# Mutating a minibinder against a Flavobacteriales transcription elongation factor

The target was a transcription elongation factor from Flavobacteriales, possibly a single domain of it.

Target sequence: MNKKHIRKDVIQHLIQLKQNEIDALKESERIYAEGADLDEESSLELDDFAQQSQSTDAARSLRVRINQATEDLENFKALKPELVDEITEGNVVFTDKVNFVIGLSFKDFEWENKKFVGISTQAPIFDALVGKRAGDKLEFNGINYTIEEIL

Starting binder: SRREEYKEAFKELKEGILQIRKDYLDGKITREEAREKLEKLLEEKKEKFGDNEELQEKLQFVAMHSGPDSEDFDYAIEYLIDALKYLKNN

Every structure described here, and every rise, fall or lack of change in binding, was computed rather than measured.

## F61D+A63E+D69A

F61D+A63E+D69A was a large predicted loss for binding. In the binder's helix 3, F61 had rested against target D108 and V117, whereas aspartate found no lasting partner. Binder E63 hydrogen-bonded to target N141 but gave up alanine's packing on F140, and the binder's loop residue A69 settled against target Q122. Replacing nonpolar side chains with acids, one near target D108, probably cost packing and added repulsion. The starting design remained the running best.

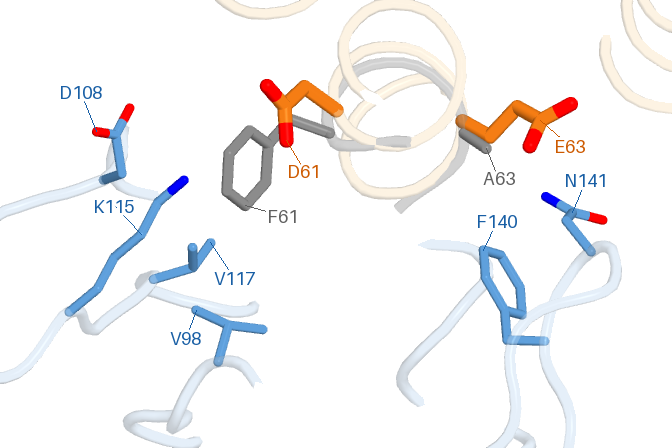
Binder mutations A63E and F61D near target D108, V117, F140 and N141, with old side chains gray, new ones orange and target residues blue. Each close-up shows one of several predicted models, with close polar atoms joined by dashes; the text follows the consensus of the predictions, so the two can differ.

## K14Y+L18M+F73G

Next to the running best, the K14Y+L18M+F73G variant was predicted to bind about equally well. In binder helix 1, Y14 gained a hydrogen bond to target Q54, while M18 lost leucine's packing on target Q52. Binder F73, in helix 4, had only grazed Q52, which may explain why removing its ring was tolerated. The mutations were not kept.

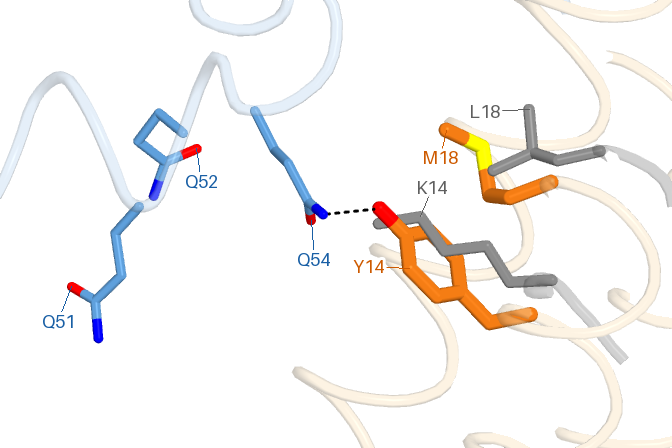
Binder K14Y and L18M beside target Q51, Q52 and Q54.

## K14Q+L18P+A63M

The K14Q+L18P+A63M variant was expected to bind far less tightly than the running best. Binder Q14 and P18 made no stable target contacts, and M63 merely brushed target F140 and N141, where alanine had packed. The binder's helix 2 also lost its polar links to target Q122, D127 and N141. Proline may have distorted helix 1, or methionine may have crowded a close approach to the target.

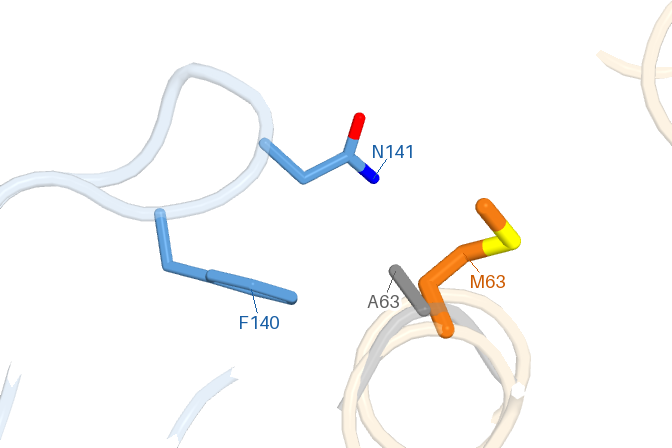
Binder A63M beside target F140 and N141.

## R35M+A63W+Y79Q

R35M+A63W+Y79Q was a large computed loss for binding. In binder helix 2, M35 lost arginine's packing on target P124 and salt bridge to D127. In helix 4, Q79 still lay against target K107 but lacked tyrosine's hydrogen bonds to D108. Binder W63 reached target F140, yet the whole binder shifted, perhaps because the bulky ring did not fit where alanine had.

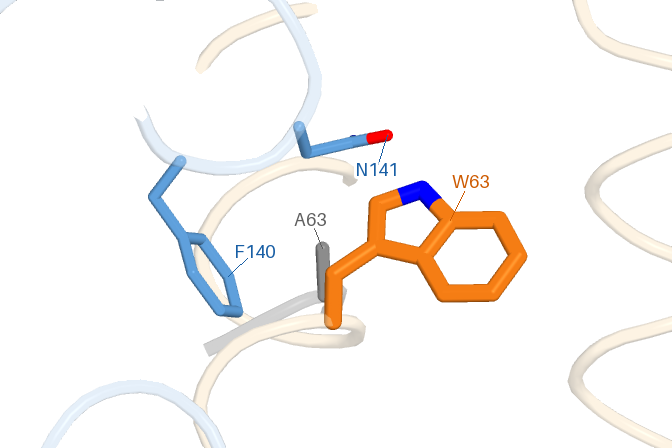
Binder A63W with target F140 and N141.

## Q19G+R35Q+I77Q

Compared with the running best, the Q19G+R35Q+I77Q variant bound about equally well in the prediction and was not kept. Binder positions 19 and 77 had little or no target contact to lose. Binder Q35 gave up the salt bridge to target D127, and the one between binder K85 and target E45 also disappeared. Both seemed dispensable, as exposed ion pairs often are when water competes for the charges.

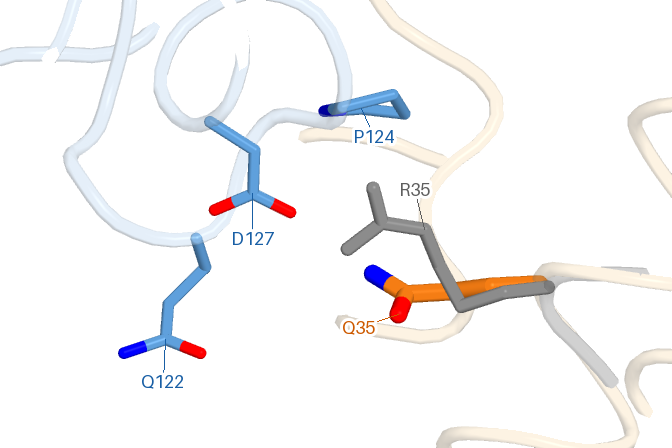
Binder R35Q near target Q122, P124 and D127.

## K22H+R35Y+I77Y

The K22H+R35Y+I77Y variant was expected to bind less tightly than the running best. Binder H22, in helix 1, only skimmed target Q52 and S53, while Y77 gained packing on target D48. Binder Y35 lost arginine's contacts, but so had glutamine in the preceding variant without an overall penalty. The contacts therefore left this decline unexplained.

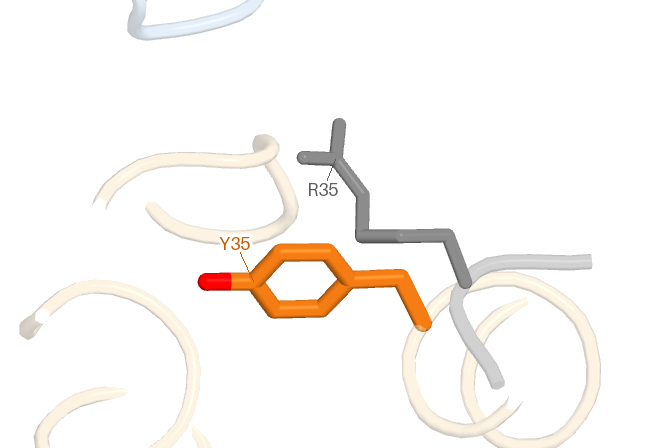
Binder R35Y, with the old binder laid onto the new pose and no target residue near enough to draw.

## E57Q+S66Y+I81Q

E57Q+S66Y+I81Q was predicted to be roughly binding-neutral and was not carried forward. Removing the charge at binder position 57, in helix 3, reduced a salt bridge with target K115 to a glancing contact. The binder's loop residue Y66 only grazed target P124, as serine had, and Q81 in helix 4 grazed target F49. The bridge to K115 apparently mattered little.

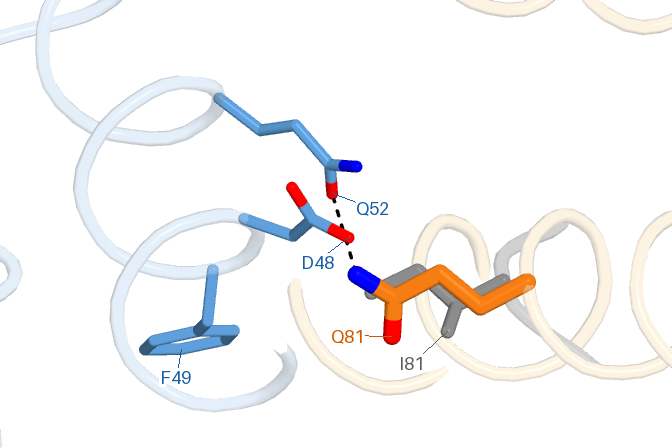
Binder I81Q near target D48, F49 and Q52.

## L59S+F61G+I81H

Against the running best, the L59S+F61G+I81H variant was predicted to bind far worse, and it could not be placed reliably on the target. Binder L59 and I81 had been marginal contacts, but F61 had covered target D108 and V117. Losing that ring was a plausible cause, as with F61D. Serine and glycine could also have destabilized helix 3, since both form helices poorly.

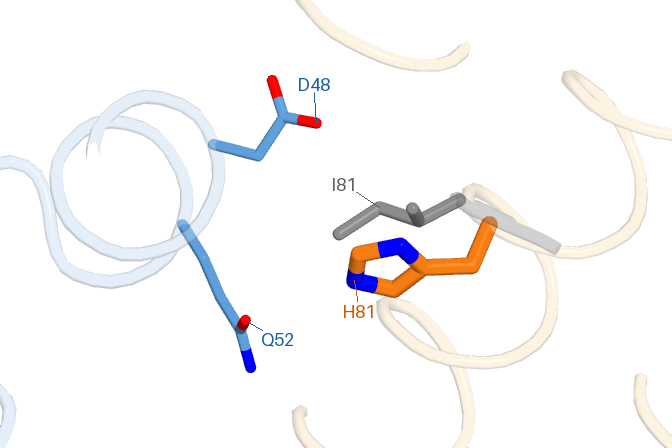
Binder I81H near target D48 and Q52, with the variant laid onto the earlier design's pose.

## K46R+D69S+K85R

The K46R+D69S+K85R variant was expected to bind about as well as the running best, which stayed unchanged. In binder helix 2, R46 leaned on target N141 in place of lysine's hydrogen bond to its backbone. Binder S69 lost a faint contact with target Q122, and R85 did not retain the salt bridge to target E45. None of the original side chains appeared essential.

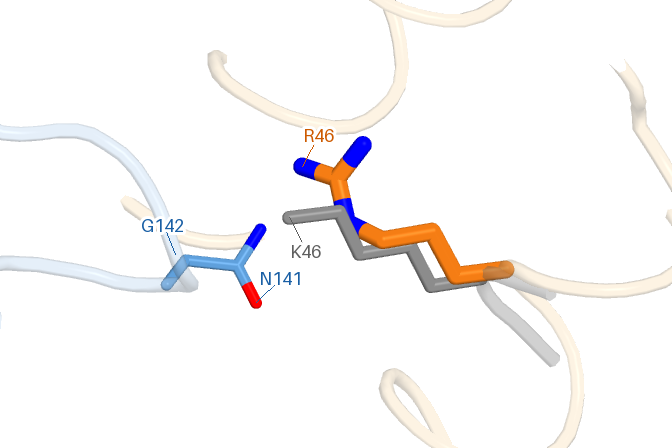
Binder K46R beside target N141 and G142.

## S66D+E71R+K85G

S66D+E71R+K85G was a predicted loss for binding. Binder E71, early in helix 4, had hydrogen-bonded to target S120 while sitting near the like charge of target D72. Arginine turned that repulsion into a salt bridge and packed on target Q68. Binder D66 still only brushed target P124, and G85 lost the bridge to E45. However, the binder moved, and helix 2 lost its links to target Q122, D127 and N141. That shift may have outweighed the new ion pair.

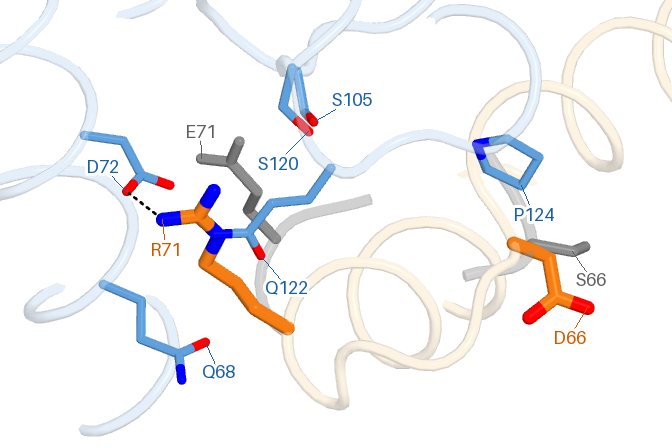
Binder E71R and S66D among target Q68, D72, S105, S120, Q122 and P124.

## K22E+R35A+E78D

Next to the running best, the K22E+R35A+E78D variant was computed to bind about equally well and was set aside. Binder E22 and A35 held no target contacts, further suggesting that R35 was optional. In binder helix 4, D78 preserved glutamate's salt bridge to target R65 and its unfavorable closeness to target E21. The shorter acid seemed to do the same job.

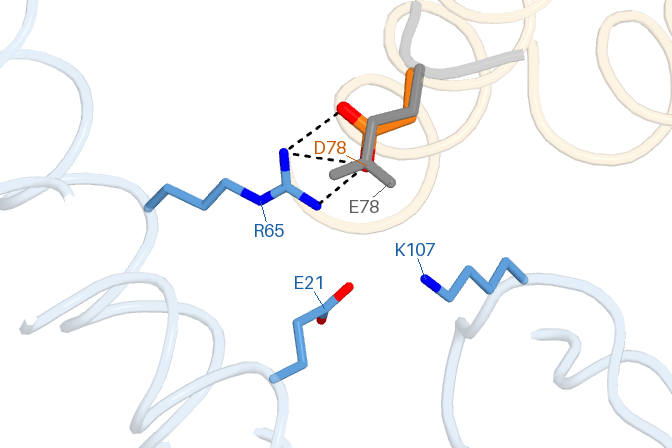
Binder E78D with target E21, R65 and K107.

## F73L+Y75F+Y79F

The F73L+Y75F+Y79F variant was expected to bind less tightly than the running best. All three positions lay in binder helix 4, where L73 lost only a faint contact. Y75 had hydrogen-bonded to target K18 and E21 and packed along S105, F106 and K107, but phenylalanine kept only the S105 contact. Binder F79 packed on target F106 and K107 without tyrosine's hydrogen bonds to D108. The missing hydroxyls were the likeliest cause, since they had tied the rings to a charged surface.

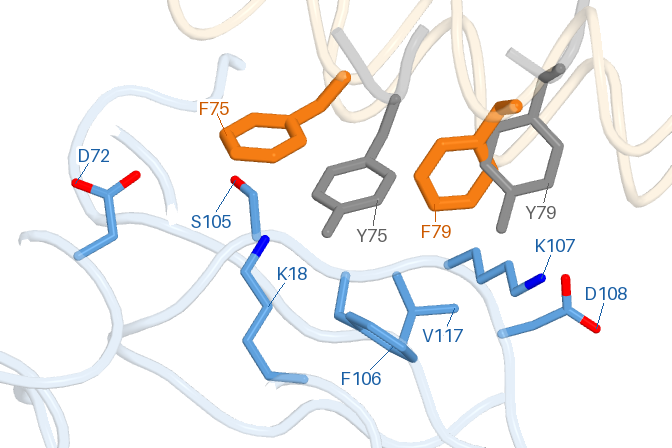
Binder Y75F and Y79F near target K18, S105, F106, K107 and D108.

## L18F+E71Q+I77F

L18F+E71Q+I77F was modelled as roughly binding-neutral and was not kept. Binder Q71 replaced the repulsion from target D72 with a hydrogen bond, but lost glutamate's contacts with target S120. Binder F18 packed on target Q51 instead of Q52, which F77 now covered. These exchanges may have cancelled out.

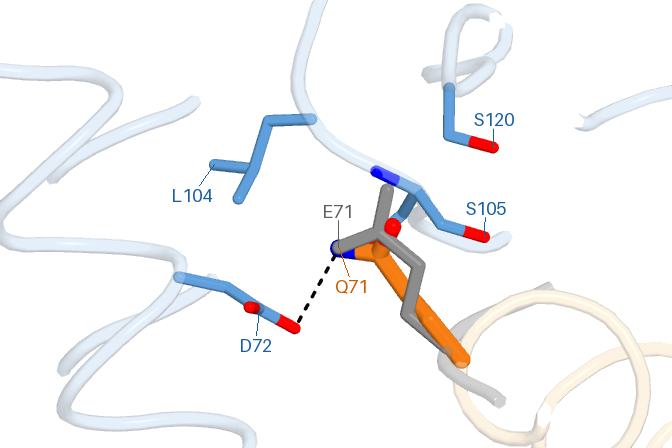
Binder E71Q near target D72, S105 and S120.

## L18S+K22Y+Q60W

Relative to the running best, the L18S+K22Y+Q60W variant was predicted to bind worse. Binder S18 lost contact with target Q52, whose backbone Y22 now hydrogen-bonded. In binder helix 3, Q60 had hydrogen-bonded to target N141, Y145 and the F140 backbone. Tryptophan kept only the bond to Y145, while packing on V98, I143 and Y145, and binder A63 lost its packing on target F140. The extra nonpolar surface probably could not replace a compact amide that both donates and accepts hydrogen bonds.

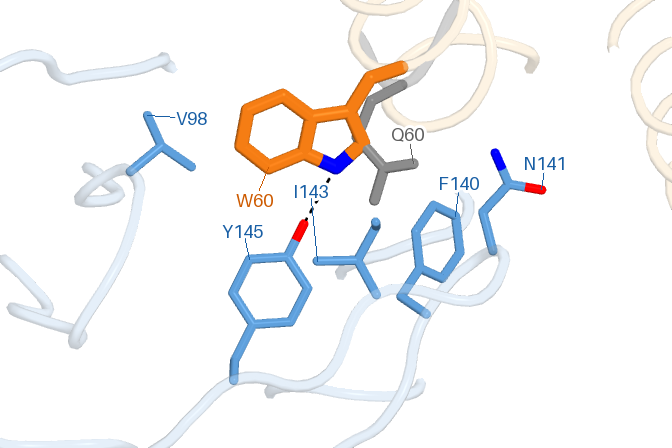
Binder Q60W among target V98, F140, N141, I143 and Y145.

## S70Q+E71N+E78D

The S70Q+E71N+E78D variant was expected to bind more tightly than the running best, and it took over that role. Early in binder helix 4, Q70 packed on target V64 and Q68, where serine had only grazed Q68. Binder N71 packed on target A69 and hydrogen-bonded to target D72, removing the charge conflict. Binder D78 kept the bridge to target R65. Because E71Q and E78D had each appeared in neutral variants, the added packing from Q70 and N71 was a plausible source of the gain, though no mutation was isolated.

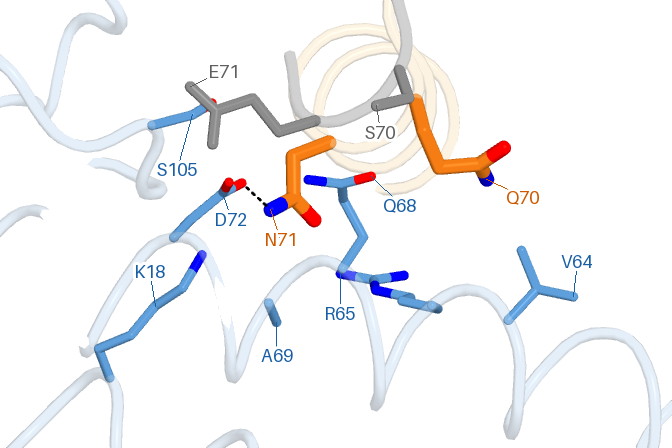
Binder E71N and S70Q near target V64, Q68, A69 and D72.

## A63G+D69Q+K88Q

A63G+D69Q+K88Q was a large predicted loss for binding against the new running best. Binder G63 only brushed target F140 and N141, and Q69 loosened aspartate's packing on target Q122. Binder position 88, near the C-terminus, had no stable target contact before or after. The binder shifted, losing links to target D127, N141 and Q68, but the contacts did not reveal which mutation moved it.

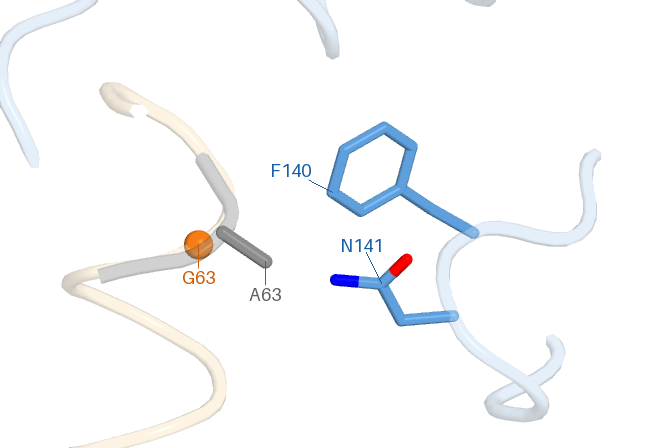
Binder A63G beside target F140 and N141.

## S66L+D69Q+D72Y

Next to the running best, the S66L+D69Q+D72Y variant was computed to bind far worse. Binder L66 and Q69 only grazed target P124 and Q122, respectively. In helix 4, the binder's own D72 had hydrogen-bonded to target S105 and S120 and packed on A123. Tyrosine lost all of this and lay against target Q122 instead. A short carboxylate suits a pair of serine hydroxyls, so its removal was the likeliest cause.

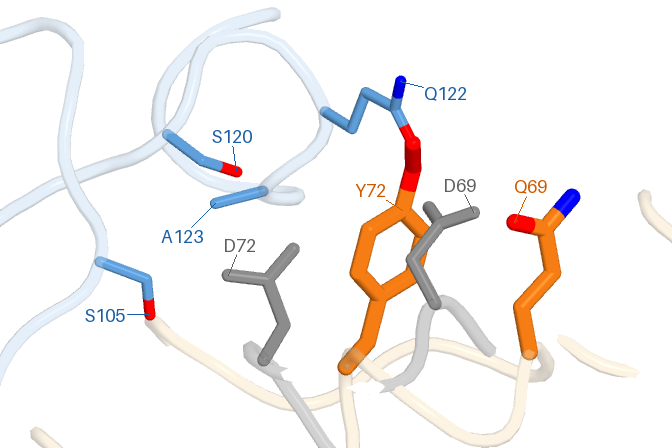
Binder D72Y and D69Q near target S105, S120, Q122 and A123.

## A63G+D69Q+L80M

The A63G+D69Q+L80M variant was expected to bind more tightly than the running best and replaced it. Binder M80, in helix 4, packed on target F49, which leucine had not engaged, and binder K14 joined it there, also hydrogen-bonding to the F49 backbone. Binder Q69 now hydrogen-bonded to target S120 and D72, while N71 lost its bond to the latter. Binder G63 again made only light contact.

A63G+D69Q had fared very poorly alongside K88Q, so their effect apparently depended on context. Flexible methionine against an aromatic ring may have steadied the complex, but L80M was never tried alone.

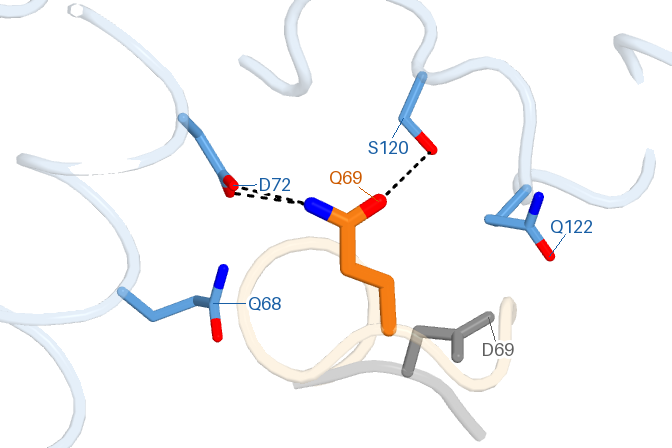
Binder D69Q among target Q68, D72, S120 and Q122.

## What the predictions favored

This last variant was the overall best, with a confidently modelled interface and better predicted binding than the start. It carried A63G+D69Q+S70Q+E71N+E78D+L80M.

Final binder: SRREEYKEAFKELKEGILQIRKDYLDGKITREEAREKLEKLLEEKKEKFGDNEELQEKLQFVGMHSGPQQNDFDYAIDYMIDALKYLKNN

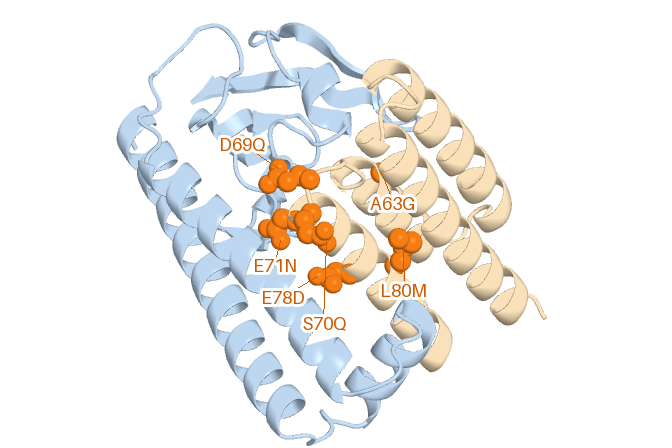
The final complex, with the target pale blue, the binder pale orange and side chains that differ from the start as orange spheres.

The predictions favored an interface carried mainly by binder helices 3 and 4, although the mutations came in groups and individual roles remained inferences. In helix 3, they favored an amide at 60 for the target's F140 backbone and Y145, an aromatic ring at 61 against target D108, and a small residue at 63. Binder M64, nestled among target F100, I125, F140 and Y145, and H65, bonded to the target backbone, looked central but were never varied.

In helix 4, they favored aspartate at 72 for target S105 and S120, tyrosine at 75 for target K18 and E21, and tyrosine at 79 for target D108. The best design added neutral amides at binder positions 69 to 71, near the target helix bearing Q68 and D72. It also kept an acid at 78 for target R65 and gathered nonpolar M80, I81 and L84 around target F49.

The salt bridges from binder positions 35, 57 and 85 appeared optional. The changes to avoid, by these predictions, were bulk or charge at 63, large rings at 60 or 72, loss of the ring at 61, and removal of the tyrosine hydroxyls at 75 and 79.